# Nanobody design against a DUF6933 domain-containing protein

Target, a DUF6933 domain-containing protein from Gimesia panareensis: MIFRLTHKLNQKLKTGSLDHLALDQNPFADWSCRLFSADRRQYILLSNTCSLYSCVMPGKGNPDAETFVENALDCLRDFTANDAHQWAFRNFIDPDRETVHFSKALNRSVTTSMNQLVECAQDLLIDNRLPPHEVGYRLNEHLLSCIAATKSDGYGTPRDAFQRMVDAKQVELET

Starting nanobody, numbered sequentially along its chain: DVQLVESGGGLVQPGGSLRLSCAASESTLEDSTIAWYRQGPGEQRELVAVILAIGLALYADSVKGRFTISRDNAKNMVYLLMSNLRPEDTAVYYCNRKNSDPWGQGTQVTVSS

Folding the sequences together gives this model.
């Protein structure tokens, strides 16, 4: 399992020097993480690197890497359970918790995409006054509305991309 | 600030297809979120599609299932493939970086019998 950390998040978690790891062979076990602020509160964005399927957790209560991994996995368990993806968590995310690596961002394309997600998350937390546990559902299903400041919902969302990963894995297991 | 250049527009019959291109000559598109917009006669400019730097594509409901946005980083290009075109798709189409730069001239798409 790979958690990809920004410089600021790594300073908070104190993991030391970060390597640049290739994408995890299990795409469910690769999560890009971003520390950000909204209204003087710290949050952490957790995004699946392949799909941008995301949840937001409080930044407070993450003093080190071990505590962060526990909190992140608890957040992912609860979030996926409430989004009808408990099967994916139990079978493809949770089992990989036994071996955790910390890494730099996969590439600049992921970093740029994560910056966009953070801007959207900040708007949802500040302007829409969403609680952090609701932000991920909005990002995953309504990202176009957030990016474009439009009332129109779209197609090709992070939730759709994550669902395609789940569907592809089910086909693979049947063969 | 770099202006993007739109091309590939034209006159097409209803149900037809066109591929629009978005190019930058002096900068890379690889690390950018690129959006396609359109503006019909007397209408406000509306978002049509977005492609994130990672390649995730997002679409407005009005074009769902008919349009495909893609990027080719090797060619420094973004494309909008428009299929099953309708008269209401008639507009000038623009590509732009999110939160950026002056609009280009656009490319005219006309869907008419």
């Amino acid at each position: 399992m790979i958690f990809r950390l920004t410089h600021k998040l790594n300073q908070k978690l104190k993991t030391g020097s970060l390597d640049h790891l290739a994408l995890d062979q299990n795409p469910f076990a690769d999560w890009s993480c971003r520390l950000f602020s909204a209204d003087r509160r710290q949050y952490i964005l957790l995004s699946n690197t392949c799909s941008l399927y995301s949840c937001v957790m409080p930044g407070k209560g993450n003093p080190d890497a071990e505590t962060f991994v526990e909190n992140a996995l608890d957040c992912l368990r609860d979030f996926t359970a409430n989004d009808a993806h408990q099967w994916a968590f139990r079978n493809f995310i949770d089992p990989d918790r036994e071996t955790v690596h910390f890494s730099k961002a996969l590439n600049r394309s992921v970093t740029t995409s994560m910056n966009q997600l953070v801007e959207c998350a900040q708007d949802l937390l500040i302007d829409n006054r969403l609680p952090p546990h609701e932000v991920g559902y909005r990002l995953n299903e309504h990202l176009l509305s957030c990016i474009a400041a439009t009332k129109s919902d779209g197609y090709g969302t992070p939730r759709d991309a994550f669902q395609r990963m789940v569907d592809a894995k089910q086909v693979e297991l049947e063969t | 600030d770099v202006q993007l250049v739109e091309s590939g527009g034209g006159l097409v019959q209803p149900g037809g297809s066109l591929r629009l291109s978005c190019a930058a000559s002096e900068s890379t598109l690889e690390d950018s979120t690129i959006a396609w917009y359109r503006q019909g006669p007397g209408e406000q400019r509306e978002l049509v599609a977005v492609i994130l730097a990672i390649g995730l594509a997002l679409y407005a409901d009005s074009v769902k299932g008919r349009f495909t946005i893609s990027r080719d980083n090797a060619k420094n290009m973004v494309y909008l493939l428009m299929s099953n075109l309708r008269p209401e798709d008639t507009a000038v189409y623009y590509c732009n970086r999110k939160n950026s730069d002056p609009w280009g001239q656009g490319t005219q798409v006309t869907v008419s019998s």

All structures and outcomes here are computed predictions rather than measurements.

## 1. A53P

The binder's Ala53, in CDR2, rests against Ser109 and Thr112 on a target helix. With A53P, the binder may well bind more avidly in the model, and this mutant becomes the incumbent. Proline keeps both contacts and adds the target's Ser113. Its compact ring probably fills the space better and may also stiffen the loop.

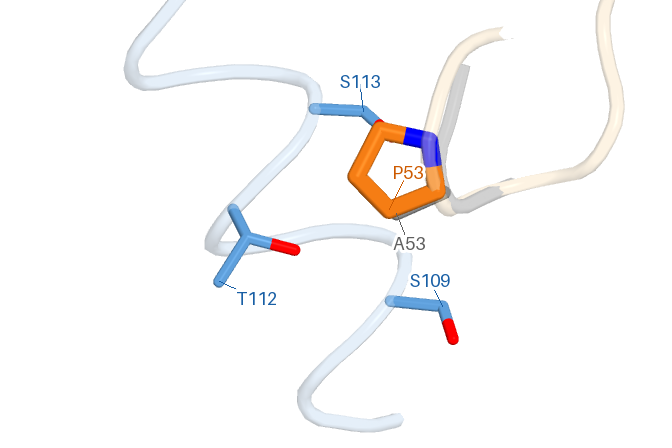
A53P beside the target's Ser109, Thr112 and Ser113, with the old side chain gray, the new one orange and target residues blue. Throughout, dashed lines are the polar contacts of just the one model drawn; the text counts only contacts that most of the models share.

## 2. L52I + Y59N

In CDR2, the binder's Leu52 grazes the target's Leu52, Ser113, Leu143 and Ile147. The binder's Tyr59 lies against the target's Tyr155, and their backbones are hydrogen-bonded. Computationally, the binder carrying L52I + Y59N compares very unfavorably with the incumbent. No reliable pose emerges. Altered branching at 52, loss of the ring at 59, or both could be responsible.

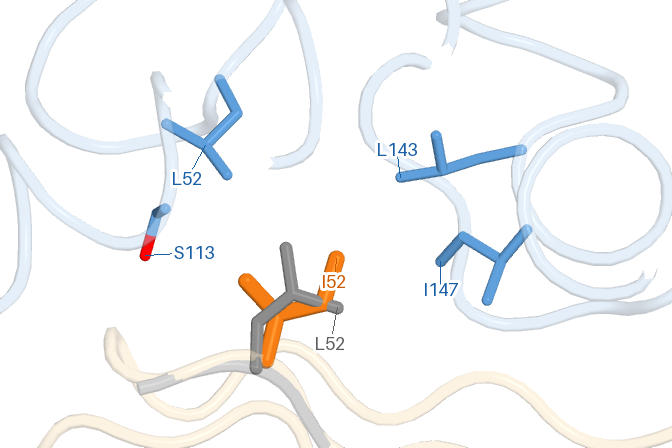
L52I with the target's Leu52, Ser113, Leu143 and Ile147.

## 3. I54V + K98V

The binder's Ile54, in CDR2, touches the target's Leu52, Val110 and Ser113, and its backbone hydrogen-bonds to that serine. Lys98, in CDR3, leans on the target's Ile147 and hydrogen-bonds to its backbone. The I54V + K98V mutant's predicted affinity rises above the incumbent's, so both substitutions are carried forward.

Val54 retains the old contacts and adds the target's Ser109. Val98 loses the hydrogen bond but stays against Ile147, a natural partner for a nonpolar side chain. Neither substitution can be credited alone.

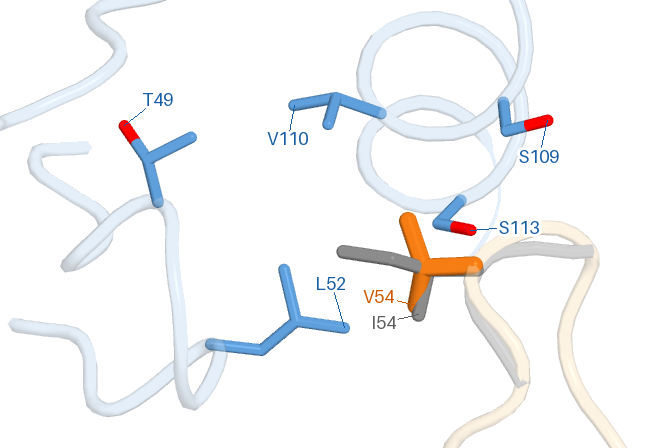
I54V with the target's Thr49, Leu52, Ser109, Val110 and Ser113.

## 4. L56F

The binder's Leu56, in CDR2, sits against the target's Pro158. With L56F, the binder is predicted to bind more avidly, and the mutant takes over as incumbent.

Phenylalanine keeps Pro158 and also reaches the target's Ser51, Leu52, Gly156, Thr157 and Ala161. The ring seems to fill a hollow that leucine only partly occupies. This apparently outweighs some lost packing at binder positions 31, 53 and 54, and the approach of the binder's Asp61 to the like-charged Asp153 of the target.

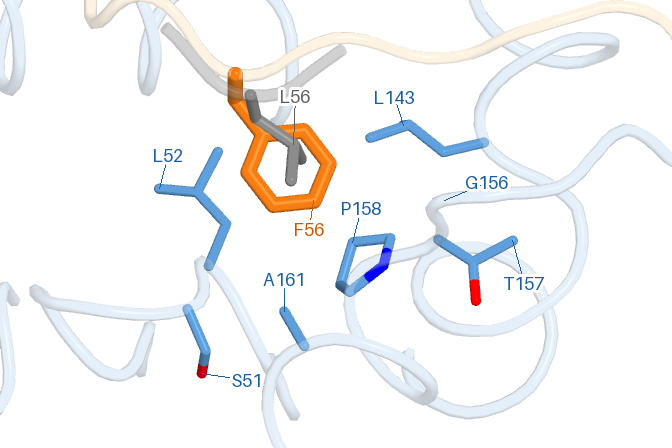
L56F among the target's Ser51, Leu52, Leu143, Gly156, Thr157, Pro158 and Ala161.

## 5. N99L

The binder's Asn99, in CDR3, only brushes the target's Ile147. Computationally, the binder carrying N99L compares unfavorably with the incumbent, which stays. Leucine skims the target's Ile147, Ala148 and Ala149 without settling against them, so the added hydrophobic surface probably earns little. The binder's Asp61 also loses hydrogen bonds to the target's Ser152 and Gly154, though the local contacts do not explain why.

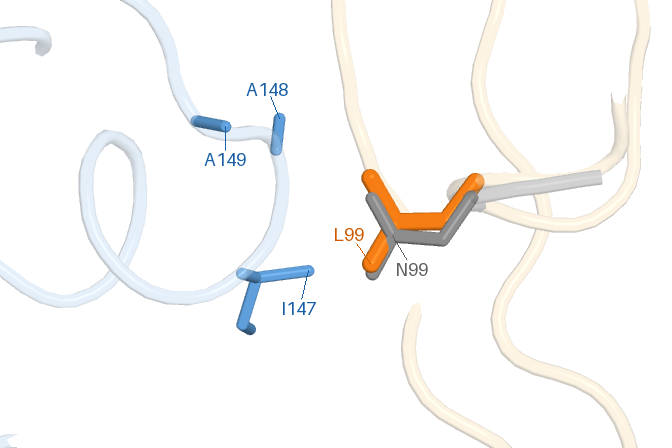
N99L near the target's Ile147, Ala148 and Ala149.

## 6. Y59Q

The binder's Tyr59 meets the target's Tyr155 through both packing and a backbone hydrogen bond. The Y59Q mutant's predicted affinity sinks far below the incumbent's. Glutamine makes only glancing contact with the target's Gly154, Tyr155 and Gly156. The backbone pairing disappears, along with hydrogen bonds from the binder's Asp61 and Val63. The ring may be what holds this stretch in place.

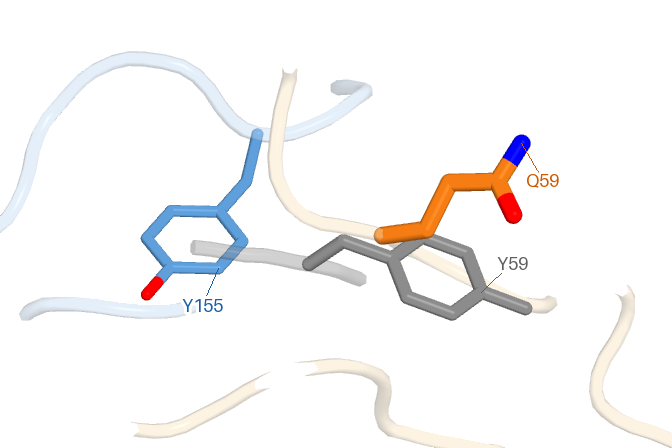
Y59Q beside the target's Tyr155.

## 7. P53L

The binder's Pro53 now nestles against the target's Thr112 and Ser113. With P53L, the binder is expected to bind far less avidly, and the substitution is dropped. The mutant has no dependable pose. Leucine is probably too long for a position so near the helix, and it gives up proline's backbone restraint.

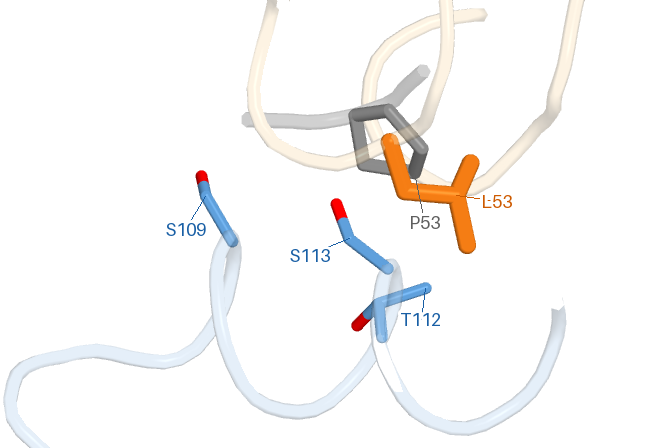
P53L laid onto the incumbent's pose, with the target's Ser109, Thr112 and Ser113.

## 8. P53Y

Here tyrosine replaces the same proline, which faces the target's Thr112 and Ser113. Computationally, the binder carrying P53Y compares very unfavorably with the incumbent. Again no convincing complex forms. Alanine and proline are both accommodated while leucine and tyrosine fare badly, which suggests a size limit.

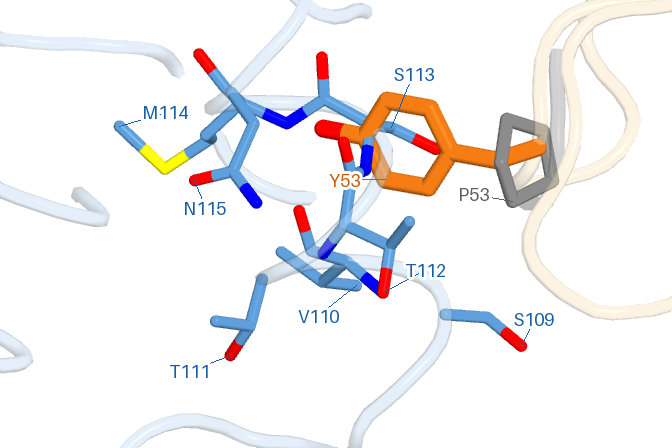
P53Y laid onto the incumbent's pose, along the target's Ser109 to Asn115.

## 9. Y59T

Threonine, small and branched, replaces the binder's Tyr59, the partner of the target's Tyr155. The Y59T mutant's modelled affinity falls well below the incumbent's. Thr59 pairs its backbone with the target's Gly156 instead, while Tyr155 meets the binder's Leu47. The binder's Val50 also loses the target's Ile147. Without the ring, the interface seems to slip out of register.

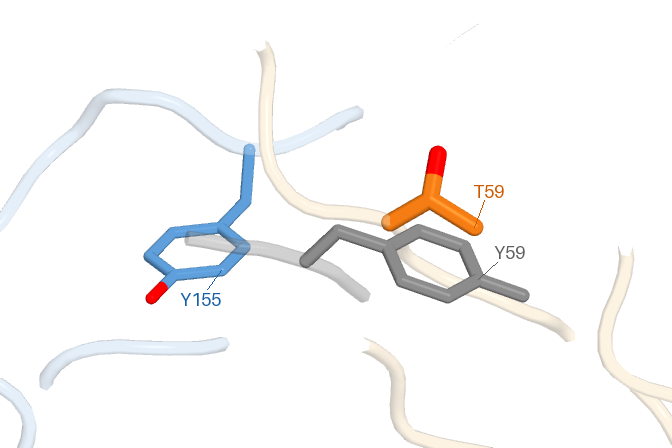
Y59T beside the target's Tyr155.

## 10. V50W

The binder's Val50, in CDR2, fits against the target's Leu144 and Ile147. With V50W, the binder is predicted to bind much less avidly, so valine stays. The mutant cannot be placed with confidence. Tryptophan suits the hydrophobic character of this patch, but its bulk probably holds the surfaces apart.

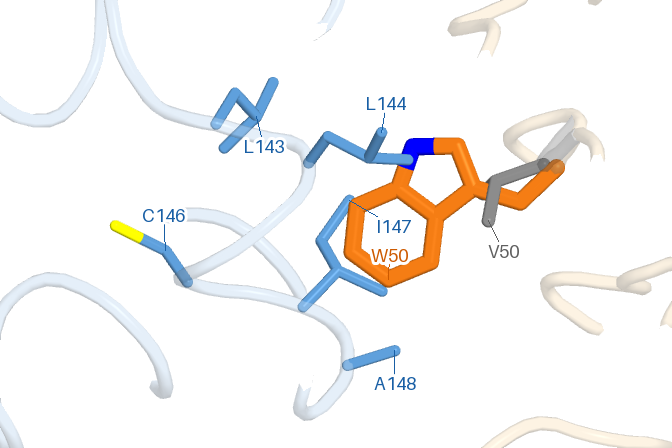
V50W laid onto the incumbent's pose, with the target's Leu143, Leu144, Cys146, Ile147 and Ala148.

## 11. Y59F

This substitution removes the hydroxyl from the binder's Tyr59, which lies against the target's Tyr155. Computationally, the binder carrying Y59F binds comparably to the incumbent, which keeps its place. Phenylalanine preserves both the packing and the backbone hydrogen bond. The ring appears to do the work, and the hydroxyl looks dispensable.

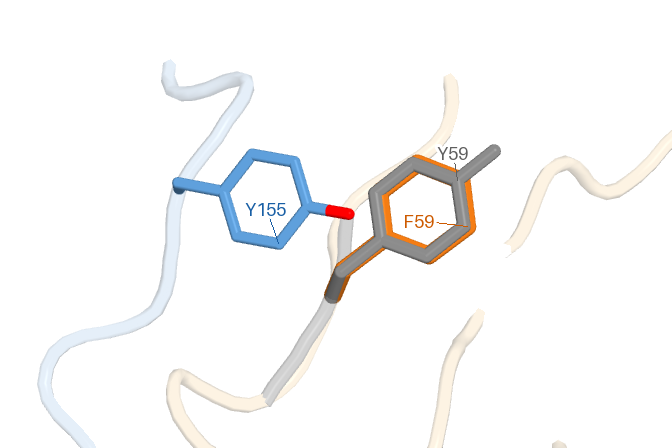
Y59F beside the target's Tyr155.

## 12. F56Y

The binder's Phe56 contacts the target's Ser51, Leu52, Gly156, Thr157, Pro158 and Ala161. The F56Y mutant's predicted affinity sinks below the incumbent's. Tyrosine gains hydrogen bonds to the backbone of Gly156 and Thr157 but no longer packs against Ser51 or Thr157, and the binder's Leu58 loses Thr157 too. The new bonds probably fail to repay the disturbed fit and the cost of stripping water from a hydroxyl.

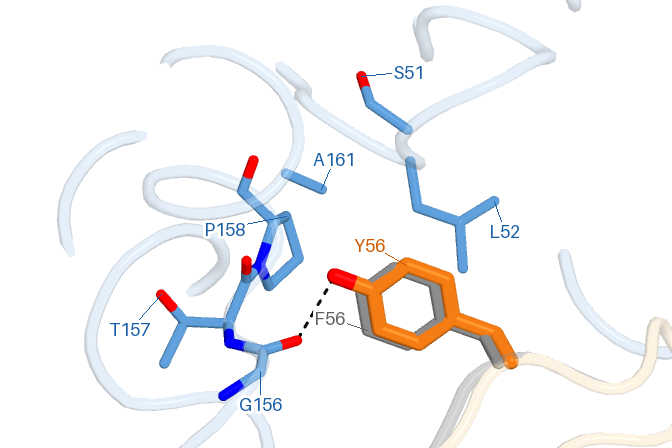
F56Y among the target's Ser51, Leu52, Gly156, Thr157, Pro158 and Ala161.

## 13. L29I + F56L

The binder's Leu29, in CDR1, has no lasting contact with the target, while Phe56 occupies the hollow beside the target's Pro158. With L29I + F56L, the binder may well bind less avidly in the model, and neither substitution is kept.

Ile29 likewise stays clear of the interface, and Leu56 reaches only the target's Leu52 and Pro158. Given mutant 4, losing the ring is the likelier cause, although an effect of L29I cannot be excluded.

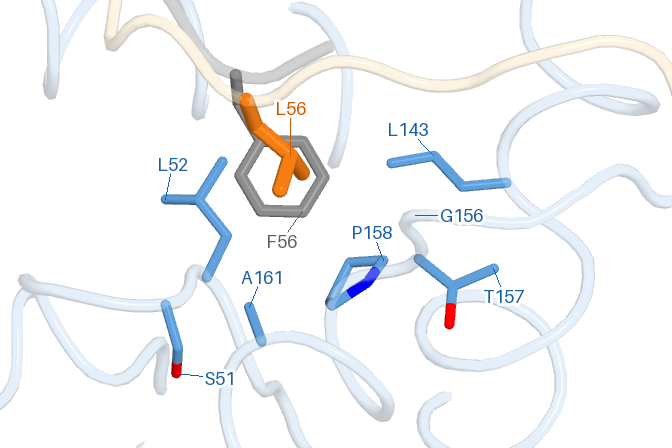
F56L among the target's Ser51, Leu52, Leu143, Gly156, Thr157, Pro158 and Ala161.

## 14. L58Y

The binder's Leu58, in CDR2, is tucked against the target's Leu143, Leu144 and Thr157. Computationally, the binder carrying L58Y binds much less favorably than the incumbent. No trustworthy pose results. A longer, rigid side chain with a polar tip probably cannot fit this largely nonpolar site.

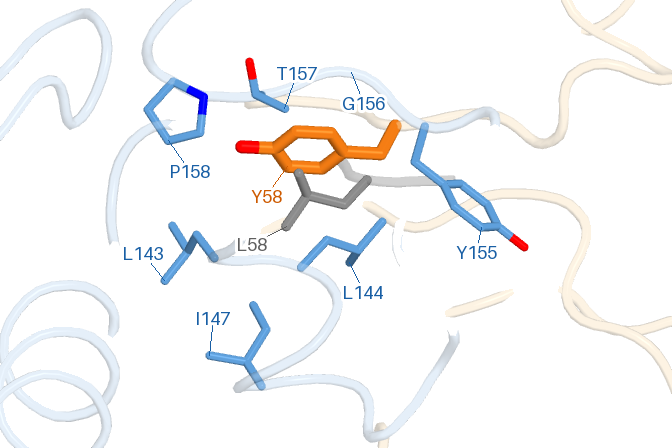
L58Y with the target's Leu143, Leu144, Ile147 and Tyr155 to Pro158.

## 15. Y59I

Isoleucine offers a nonpolar, nonaromatic replacement for the binder's Tyr59 against the target's Tyr155. The Y59I mutant's predicted affinity drops far below the incumbent's. Ile59 merely skims the target's Gly154, Tyr155 and Gly156, and the backbone pairing is lost. As with threonine, the binder's Leu47 takes up Tyr155 and Val50 leaves the target's Ile147. Hydrophobicity alone seems insufficient, since only the aromatic residues preserve this arrangement.

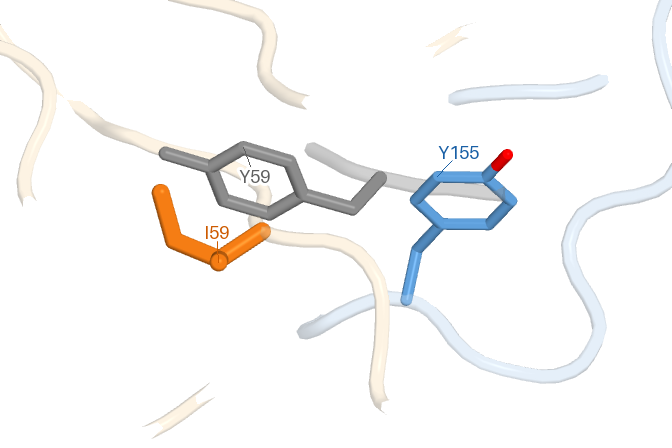
Y59I beside the target's Tyr155.

## 16. L52V

In the incumbent, the binder's Leu52 rests on the target's Ser113. With L52V, the binder is expected to bind far less avidly, so leucine stays. The mutant yields no reliable pose, a larger effect than this modest contact explains. Valine, like the isoleucine in mutant 2, branches next to the backbone and may distort CDR2, although that earlier mutant also carried Y59N.

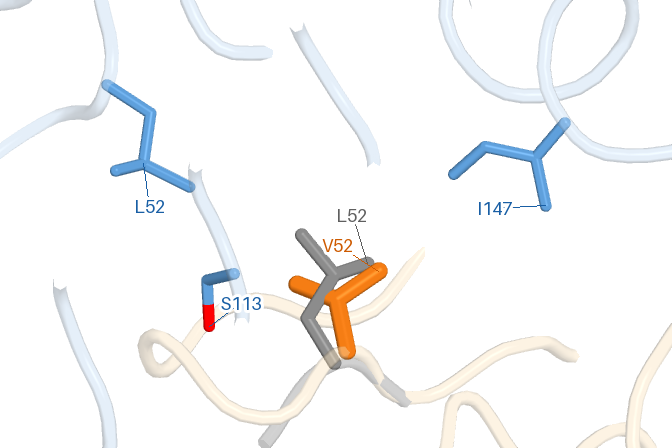
L52V laid onto the incumbent's pose, with the target's Leu52, Ser113 and Ile147.

## The resulting design

The best design overall carries A53P + I54V + L56F + K98V. It has a confidently modelled interface and is predicted to bind far better than the starting nanobody.

Its sequence: DVQLVESGGGLVQPGGSLRLSCAASESTLEDSTIAWYRQGPGEQRELVAVILPVGFALYADSVKGRFTISRDNAKNMVYLLMSNLRPEDTAVYYCNRVNSDPWGQGTQVTVSS

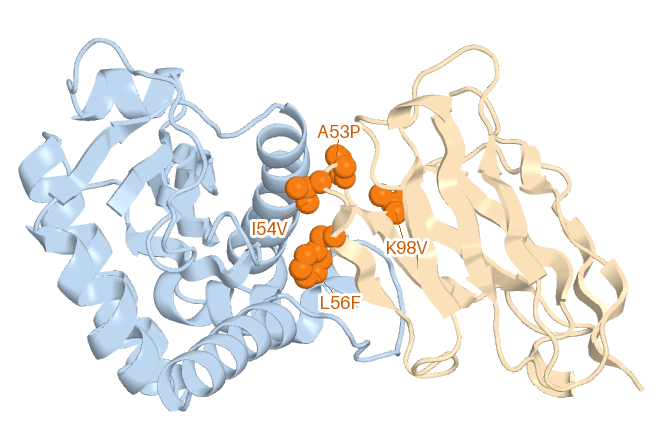
The whole final complex, with the target pale blue, the binder pale orange and the side chains that differ from the start as orange spheres.

## What this target wants from a binder

The predictions favor an interface carried mainly by CDR2. Against the target helix bearing Ser109 to Ser113, they prefer proline at binder position 53 and leucine at 52. Against the hydrophobic patch of the target's Leu143, Leu144 and Ile147, they favor keeping the binder's Val50 and Leu58. Valines at binder positions 54 and 98 are favored as a pair.

Aromatic rings are preferred at two binder positions: phenylalanine at 56, in the hollow by the target's Pro158, and tyrosine or phenylalanine at 59, against the target's Tyr155. Around this core, the binder's Asp31 forms a salt bridge with the target's Arg108, its Leu47 adds nonpolar packing, and its Asp61 hydrogen-bonds to the target's loop from Ser152 to Gly154. None of these three is varied here.

The predictions weigh most heavily against extra bulk at binder positions 50, 53 and 58, valine at 52, and any loss of the ring at 59. Tyrosine or leucine at 56 and leucine at 99 carry smaller predicted costs.